Student: What is the target, and where is its site?

Tutor: It is a zinc ribbon domain-containing protein from Pseudomonadota. The site spans loops, strands and helices, mixing aromatic side chains with charged ones.

Student: Here is the target: MSKFKHHKYFAKEKSIQSYLLPNVCFKCQKSFKKPSSEDARVCPDCGGELIELSRKFSAPKSTDTAQWKKVKYLVDNGFYFQSVYELREDGGHYKVDYPATLSEAKEFVVRFKDQAI

And the starting binder, a 74-residue minibinder: QHISKAKRRLAERIKQDFKIEIERWIAEGKLKNVIGSLILSFRLKLKREVGNKNKLMEFNELANDYEDLVDELQ

This is the structural model for those sequences.
Amino acid sequence: MSKFKHHKYFAKEKSIQSYLLPNVCFKCQKSFKKPSSEDARVCPDCGGELIELSRKFSAPKSTDTAQWKKVKYLVDNGFYFQSVYELREDGGHYKVDYPATLSEAKEFVVRFKDQAI
Amino acid sequence: QHISKAKRRLAERIKQDFKIEIERWIAEGKLKNVIGSLILSFRLKLKREVGNKNKLMEFNELANDYEDLVDELQ
Repeated sequence: MSKFKHHKYFAKEKSIQSYLLPNVCFKCQKSFKKPSSEDARVCPDCGGELIELSRKFSAPKSTDTAQWKKVKYLVDNGFYFQSVYELREDGGHYKVDYPATLSEAKEFVVRFKDQAI
Repeated sequence: QHISKAKRRLAERIKQDFKIEIERWIAEGKLKNVIGSLILSFRLKLKREVGNKNKLMEFNELANDYEDLVDELQ
């Protein structure tokens, strides 16, 4: 008889391996969920390049060109929505939110340039 | 100091993945502090030594798992 266990709260490698990741097309302003891969991928709609981002990326509406310009700016500067950290007064490094606007993104990439990929 | 079984298992995973023992920091209530610093430090090292985008993004997914787990335990 199996006992109730909390092991599922500490995620196995299966959980990590099963994630589908957003792959974005900047021409179509769309995201396609796909397993992680080093292989180059093409947009099914236009044939353009897909860019794999962090699973934490939430795509803007395809018609929201301003938000897609912000996203492209971040990616072009090495920010694929990976976690970014700032040092705070208690000596801890805390995750920061990605910028909400293109203007904020321009400041963000300068401030966190050492964390670009 | 006493730490929960769940937090002890987290520390063992971190020891396996990063070769660092953090149980004292967990006992002192500094889990979120330690995990952010650990992730950043390791990613910067990986960027310097490997510099491969795919490897850095693979590590990011592991980091996302640890961040989620820490949030659940807080």

Tutor: That is our first parent sequence. All structures and binding outcomes here are computed, with no experiment behind them.

Student: How does L40M/E72D fare against the parent sequence?

Tutor: Worse, by prediction. On binder helix 2, Met40 lies against target Tyr85, His93 and Gln115, as leucine does, while position 72 stays off the interface. Binder Ser37 stops packing against His93, but the contacts explain little.

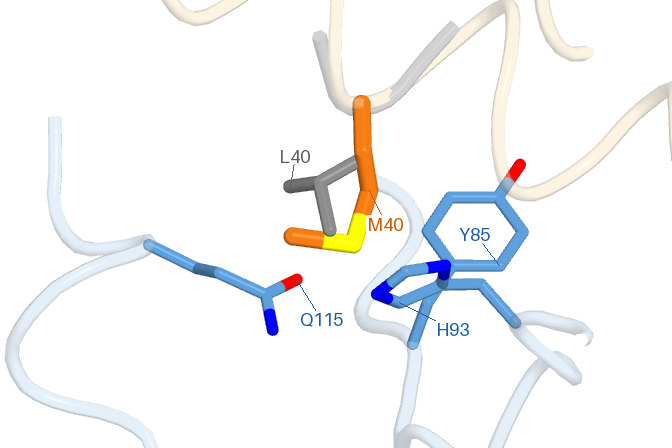
L40M by target Tyr85, His93 and Gln115, with old side chain gray, new orange and target residues blue. Throughout, dashed lines are the polar contacts of just the one model drawn; some don't hold up in repeat predictions, and the text doesn't count them.

Student: What would you anticipate from A6V/R9I/L62M?

Tutor: A predicted decline. On binder helix 1, Arg9 rests on target Phe10 and Ala6 grazes it; neither replacement does, which may be the cost. Position 62 makes no lasting contact either way.

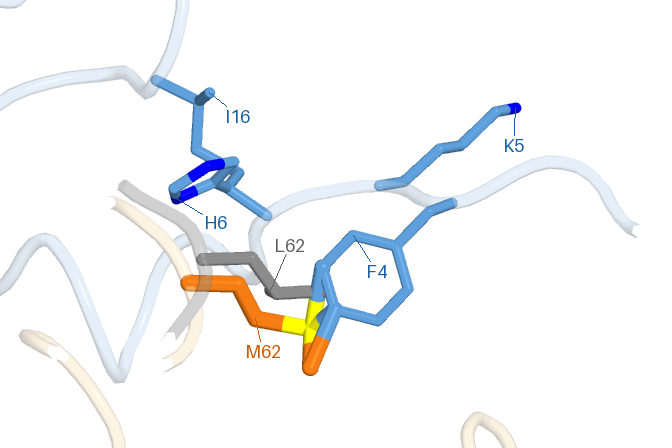
L62M with target Phe4, Lys5, His6 and Ile16.

Student: How does N64Y/L73I change binding?

Tutor: It erodes predicted binding. On binder helix 3, Asn64 hydrogen-bonds to target Ser54; the bulkier tyrosine bonds instead to the backbone of Phe81 and Ser83, and binder Glu67 loses its Ser83 bond. Position 73 stays clear.

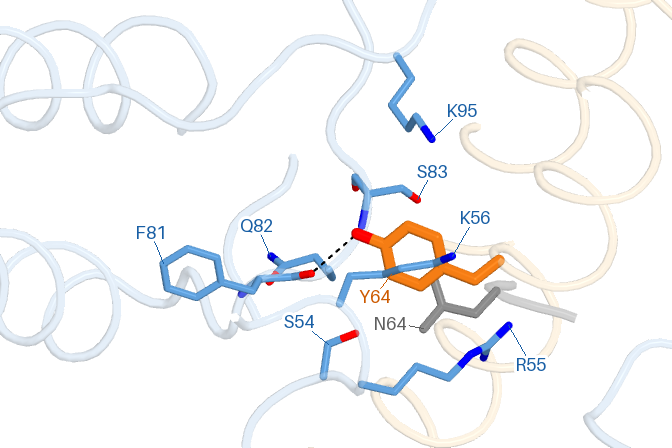
N64Y with target Ser54, Arg55, Lys56, Phe81 and Ser83.

Student: Does R13V/K47L/N64D at least match the parent sequence?

Tutor: No, it is predicted to fall far short. Leucine cannot make binder Lys47's hydrogen bond to target Ala116's backbone, Asp64 trades target Ser54 for Ser83, and Val13 loses a faint touch on target Ile16. The binder also shifts.

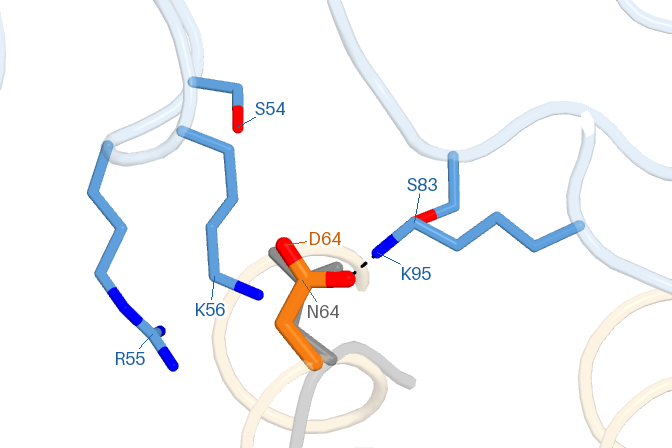
N64D with target Ser54, Arg55, Lys56 and Ser83.

Student: How does A11G/L56F/M57K fare?

Tutor: Far worse in the model, with the binder repositioned. Its Met57 nestles against target Leu53, Ser54 and Tyr80, whereas lysine only brushes Glu52. Binder Phe56 keeps leucine's contact with target Ile117. Gly11 touches nothing, though glycine can destabilize helices.

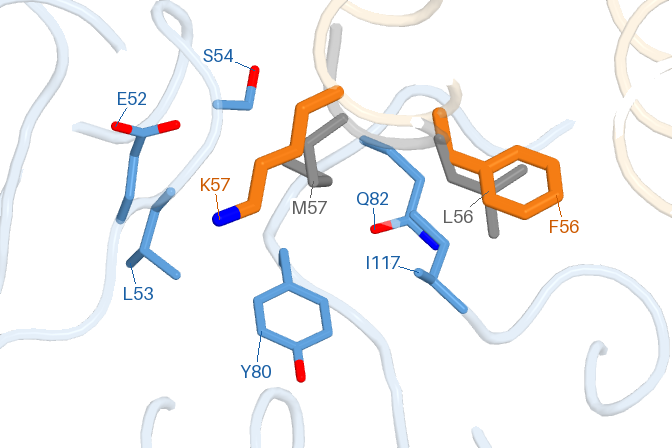
M57K and L56F with target Glu52, Leu53, Tyr80 and Ile117.

Student: What do you expect of A6V/R13F/L40R?

Tutor: A large predicted decline. Binder Arg40 gains a salt bridge to target Asp114 but abandons His93, and the binder shifts. Its Phe13 reaches target His7 and Phe10, while Val6 leaves Phe10. New contacts evidently need not compensate for old ones.

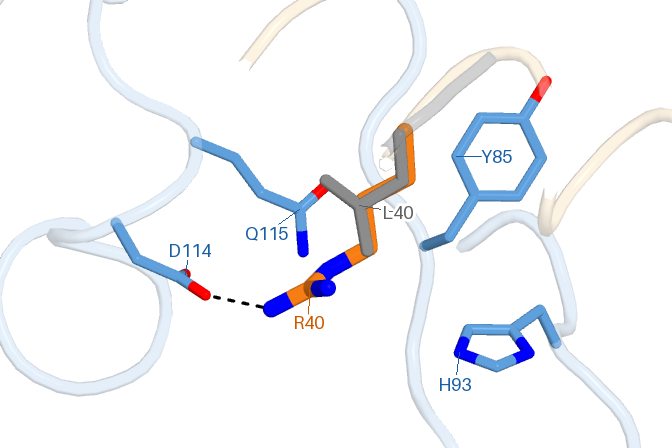
L40R with target Tyr85, His93, Asp114 and Gln115.

Student: What does N33S/D65G do to binding?

Tutor: It boosts predicted binding, becoming the parent sequence. Binder Asn33 only skims the target; in a shifted pose, Ser33 settles against target Gly92 and Tyr94, with a backbone-to-backbone hydrogen bond to His93. That may outweigh losing binder Asp65's links to target Tyr19 and Arg55.

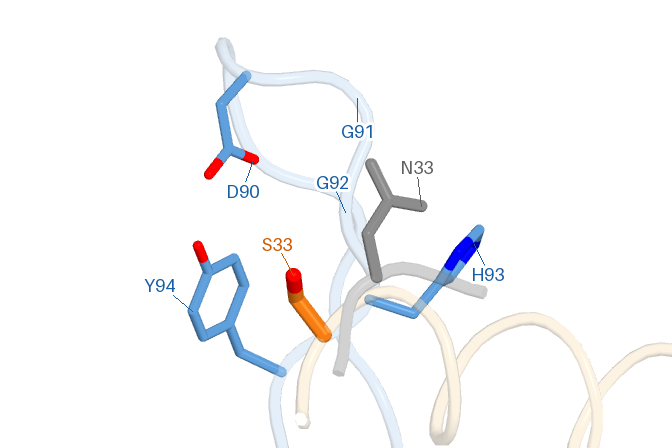
N33S with target Gly92, His93 and Tyr94.

Student: Is S33W/E58K at least as good?

Tutor: Yes, a predicted match, so the parent sequence stays. Binder Trp33 keeps serine's contacts, including the backbone bond, which needs no particular side chain. Binder Lys58 removes a like-charge pairing with target Glu38 and hydrogen-bonds to target Ser36.

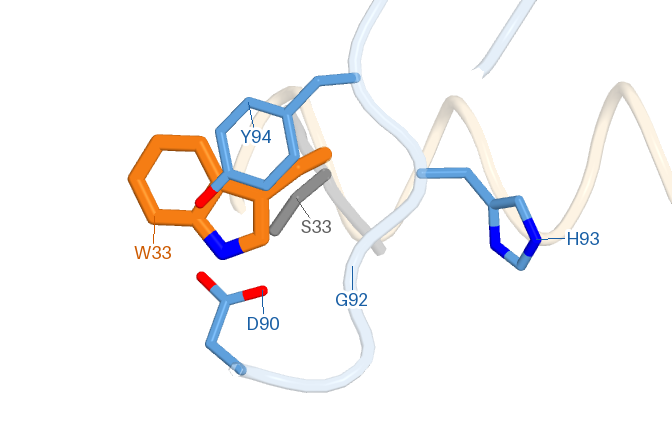
S33W with target Gly92, His93 and Tyr94.

Student: How does R8H/E23L/E67V compare?

Tutor: About equally, by prediction. Binder Val67 forfeits glutamate's salt bridges to target Lys56 and Lys95 and hydrogen bonds to Ser83 and Tyr85, while positions 8 and 23 lose contact. Binder Asn60 regains bonds to Ser54 and Ser83, perhaps compensating.

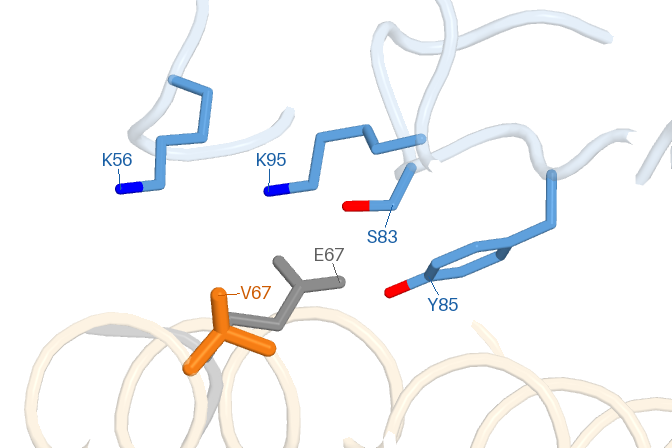
E67V with target Lys56, Ser83, Tyr85 and Lys95.

Student: What would you anticipate from E23K/L40E/L62Y?

Tutor: A steep predicted decline. Binder Glu40 keeps target Gln115 but loses Tyr85 and His93, rings that probably prefer a nonpolar partner. Binder Lys23 gains a salt bridge to target Glu13, and Tyr62 retains leucine's contact with target Gln17.

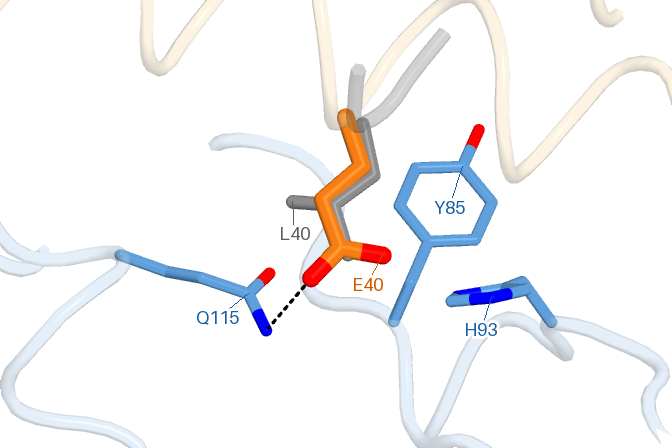
L40E with target Tyr85, His93 and Gln115.

Student: How does K15Y/L40I/L56N affect binding?

Tutor: It sharply erodes predicted binding. Binder Ile40 also loses target Tyr85 and His93, suggesting that shape matters besides greasiness. Binder Asn56 lets go of target Ile117, the pose moves, and Ser33's contacts vanish, although Tyr15 gains a hydrogen bond to target Glu13.

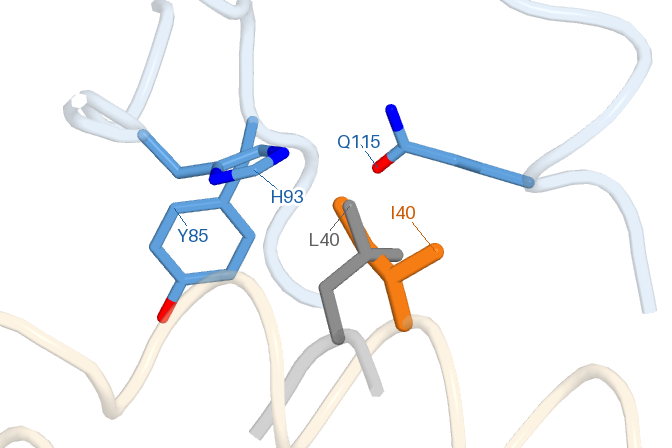
L40I with target Tyr85, His93 and Gln115.

Student: Does I22V/F42W/G65D hold up against the parent sequence?

Tutor: Yes, it surpasses it in the prediction and replaces it. Binder Asp65 restores the hydrogen bond to target Tyr19 and salt bridge to Arg55 that glycine cannot make. That plausibly helps, though binder Val22 and Trp42, both off the interface, could contribute indirectly.

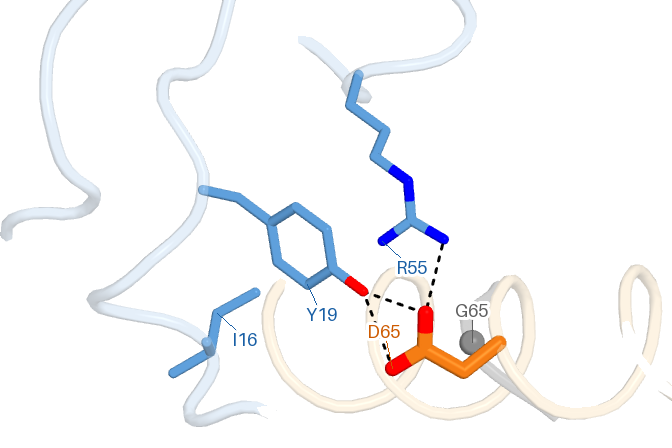
G65D with target Ile16, Tyr19 and Arg55.

Student: How does E61N/Y66L/L69I fare?

Tutor: Far worse, as modelled. Binder Glu61 holds target Arg55 through a salt bridge and hydrogen bonds, and also bonds to Ser54; short, neutral asparagine keeps only a contact with Leu21. Binder positions 66 and 69 both leave target Phe10, with Ile69 meeting Tyr9 instead.

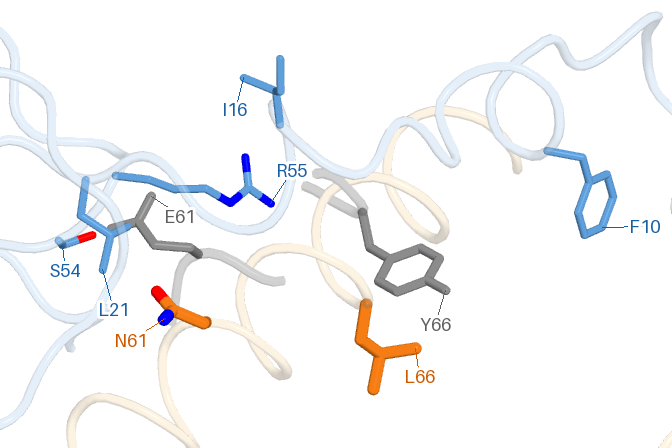
E61N and Y66L with target Phe10, Leu21, Ser54 and Arg55.

Student: What would you expect from R43H/M57K?

Tutor: Essentially no predicted change. Binder His43 drops arginine's bond to target Ser83 but bonds to Gln115's backbone. This time binder Lys57 stays against target Tyr80 and bonds to Glu52's backbone, so lysine alone may not explain its earlier round.

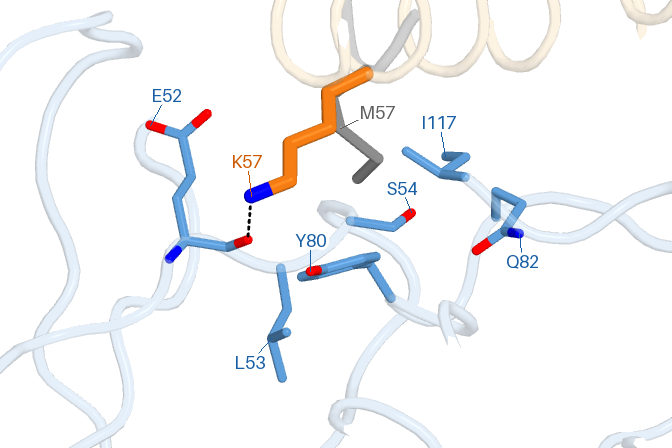
M57K with target Glu52, Leu53, Ser54 and Tyr80.

Student: What does I39A/M57F do?

Tutor: It erodes predicted binding. Trimming binder Ile39 to alanine leaves target Tyr85 scarcely touched. Binder Phe57 keeps target Tyr80 but swaps Leu53 and Ser54 for Glu52 and Ile117. Either mutation could be responsible.

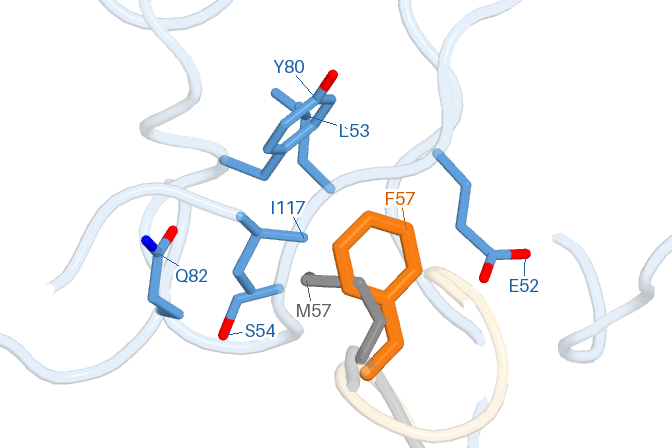
M57F with target Leu53, Ser54, Tyr80 and Ile117.

Student: Does E23F/R43Y/N54F measure up?

Tutor: Yes, it is predicted to draw level. Binder Tyr43, like histidine, bonds to target Gln115's backbone and gives up Ser83. Binder Phe23 still meets target Phe10, and Phe54 replaces a hydrogen bond to target Ser37 with packing.

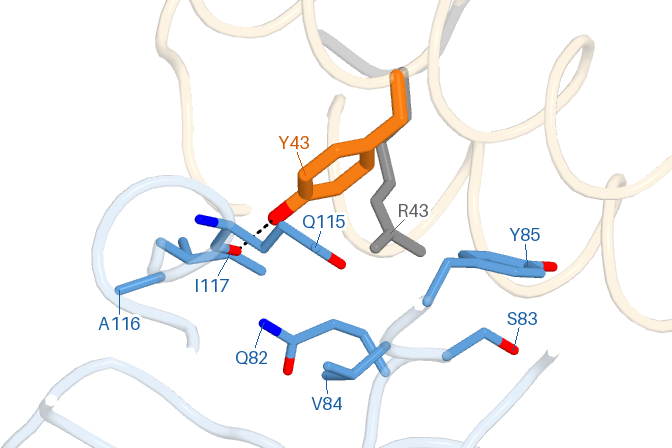
R43Y with target Ser83 and Gln115.

Student: How does E23A/G36L/D68S fare?

Tutor: About equally in the model. Binder Leu36 covers target Tyr85, His93 and Tyr94 more fully than glycine, and Ala23 touches target Tyr9 as well as Phe10. Binder Ser68 loses aspartate's salt bridges to target Arg55 and Lys56, so gains and losses may cancel.

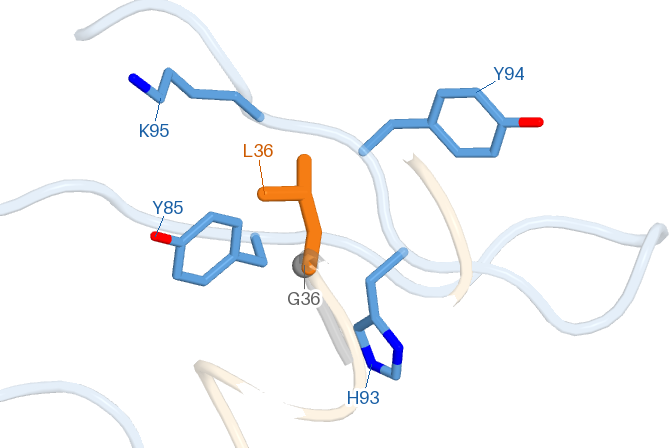
G36L with target Tyr85, His93 and Tyr94.

Student: Which design comes out best?

Tutor: The one carrying I22V/N33S/F42W, with Asp65 restored. Its modelled interface is confident, and it is predicted to bind far better than the start: QHISKAKRRLAERIKQDFKIEVERWIAEGKLKSVIGSLILSWRLKLKREVGNKNKLMEFNELANDYEDLVDELQ

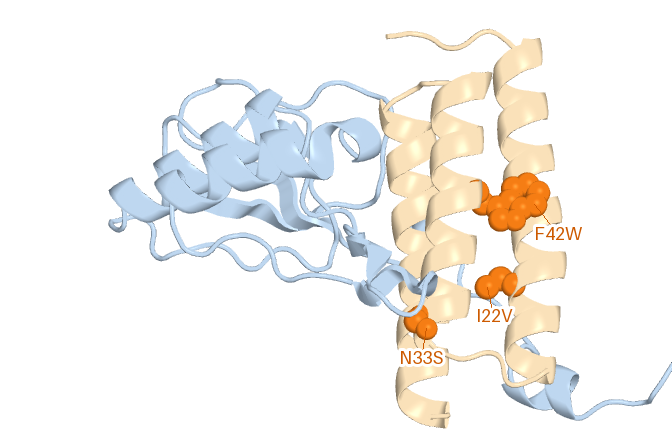
The final complex, with target pale blue, binder pale orange and side chains differing from the start as orange spheres.

Student: So what does this target want from a binder?

Tutor: Since mutations come in groups, each preference is an inference. On binder helix 2, the predictions favor Leu40 against target Tyr85, His93 and Gln115, with Ile39 beside it and Lys47 bonding to the target backbone. Position 33 sits well as serine or tryptophan, its backbone paired with His93. Position 43 tolerates arginine, histidine or tyrosine, each able to hydrogen-bond to Gln115.

On binder helix 3, they favor acidic Glu61 and Asp65 around target Arg55, asparagine at 64, Leu56 against target Ile117, and a long, flexible side chain at 57 against target Tyr80. Binder Tyr66 and Leu69 supply nonpolar cover for target Phe10.

They disfavor replacing binder Leu40, whether with a charged or another hydrophobic residue, shrinking Ile39, neutralizing Glu61, or stripping the packing from target Phe10. Binder Glu67 and Asp68 look more dispensable despite their salt bridges.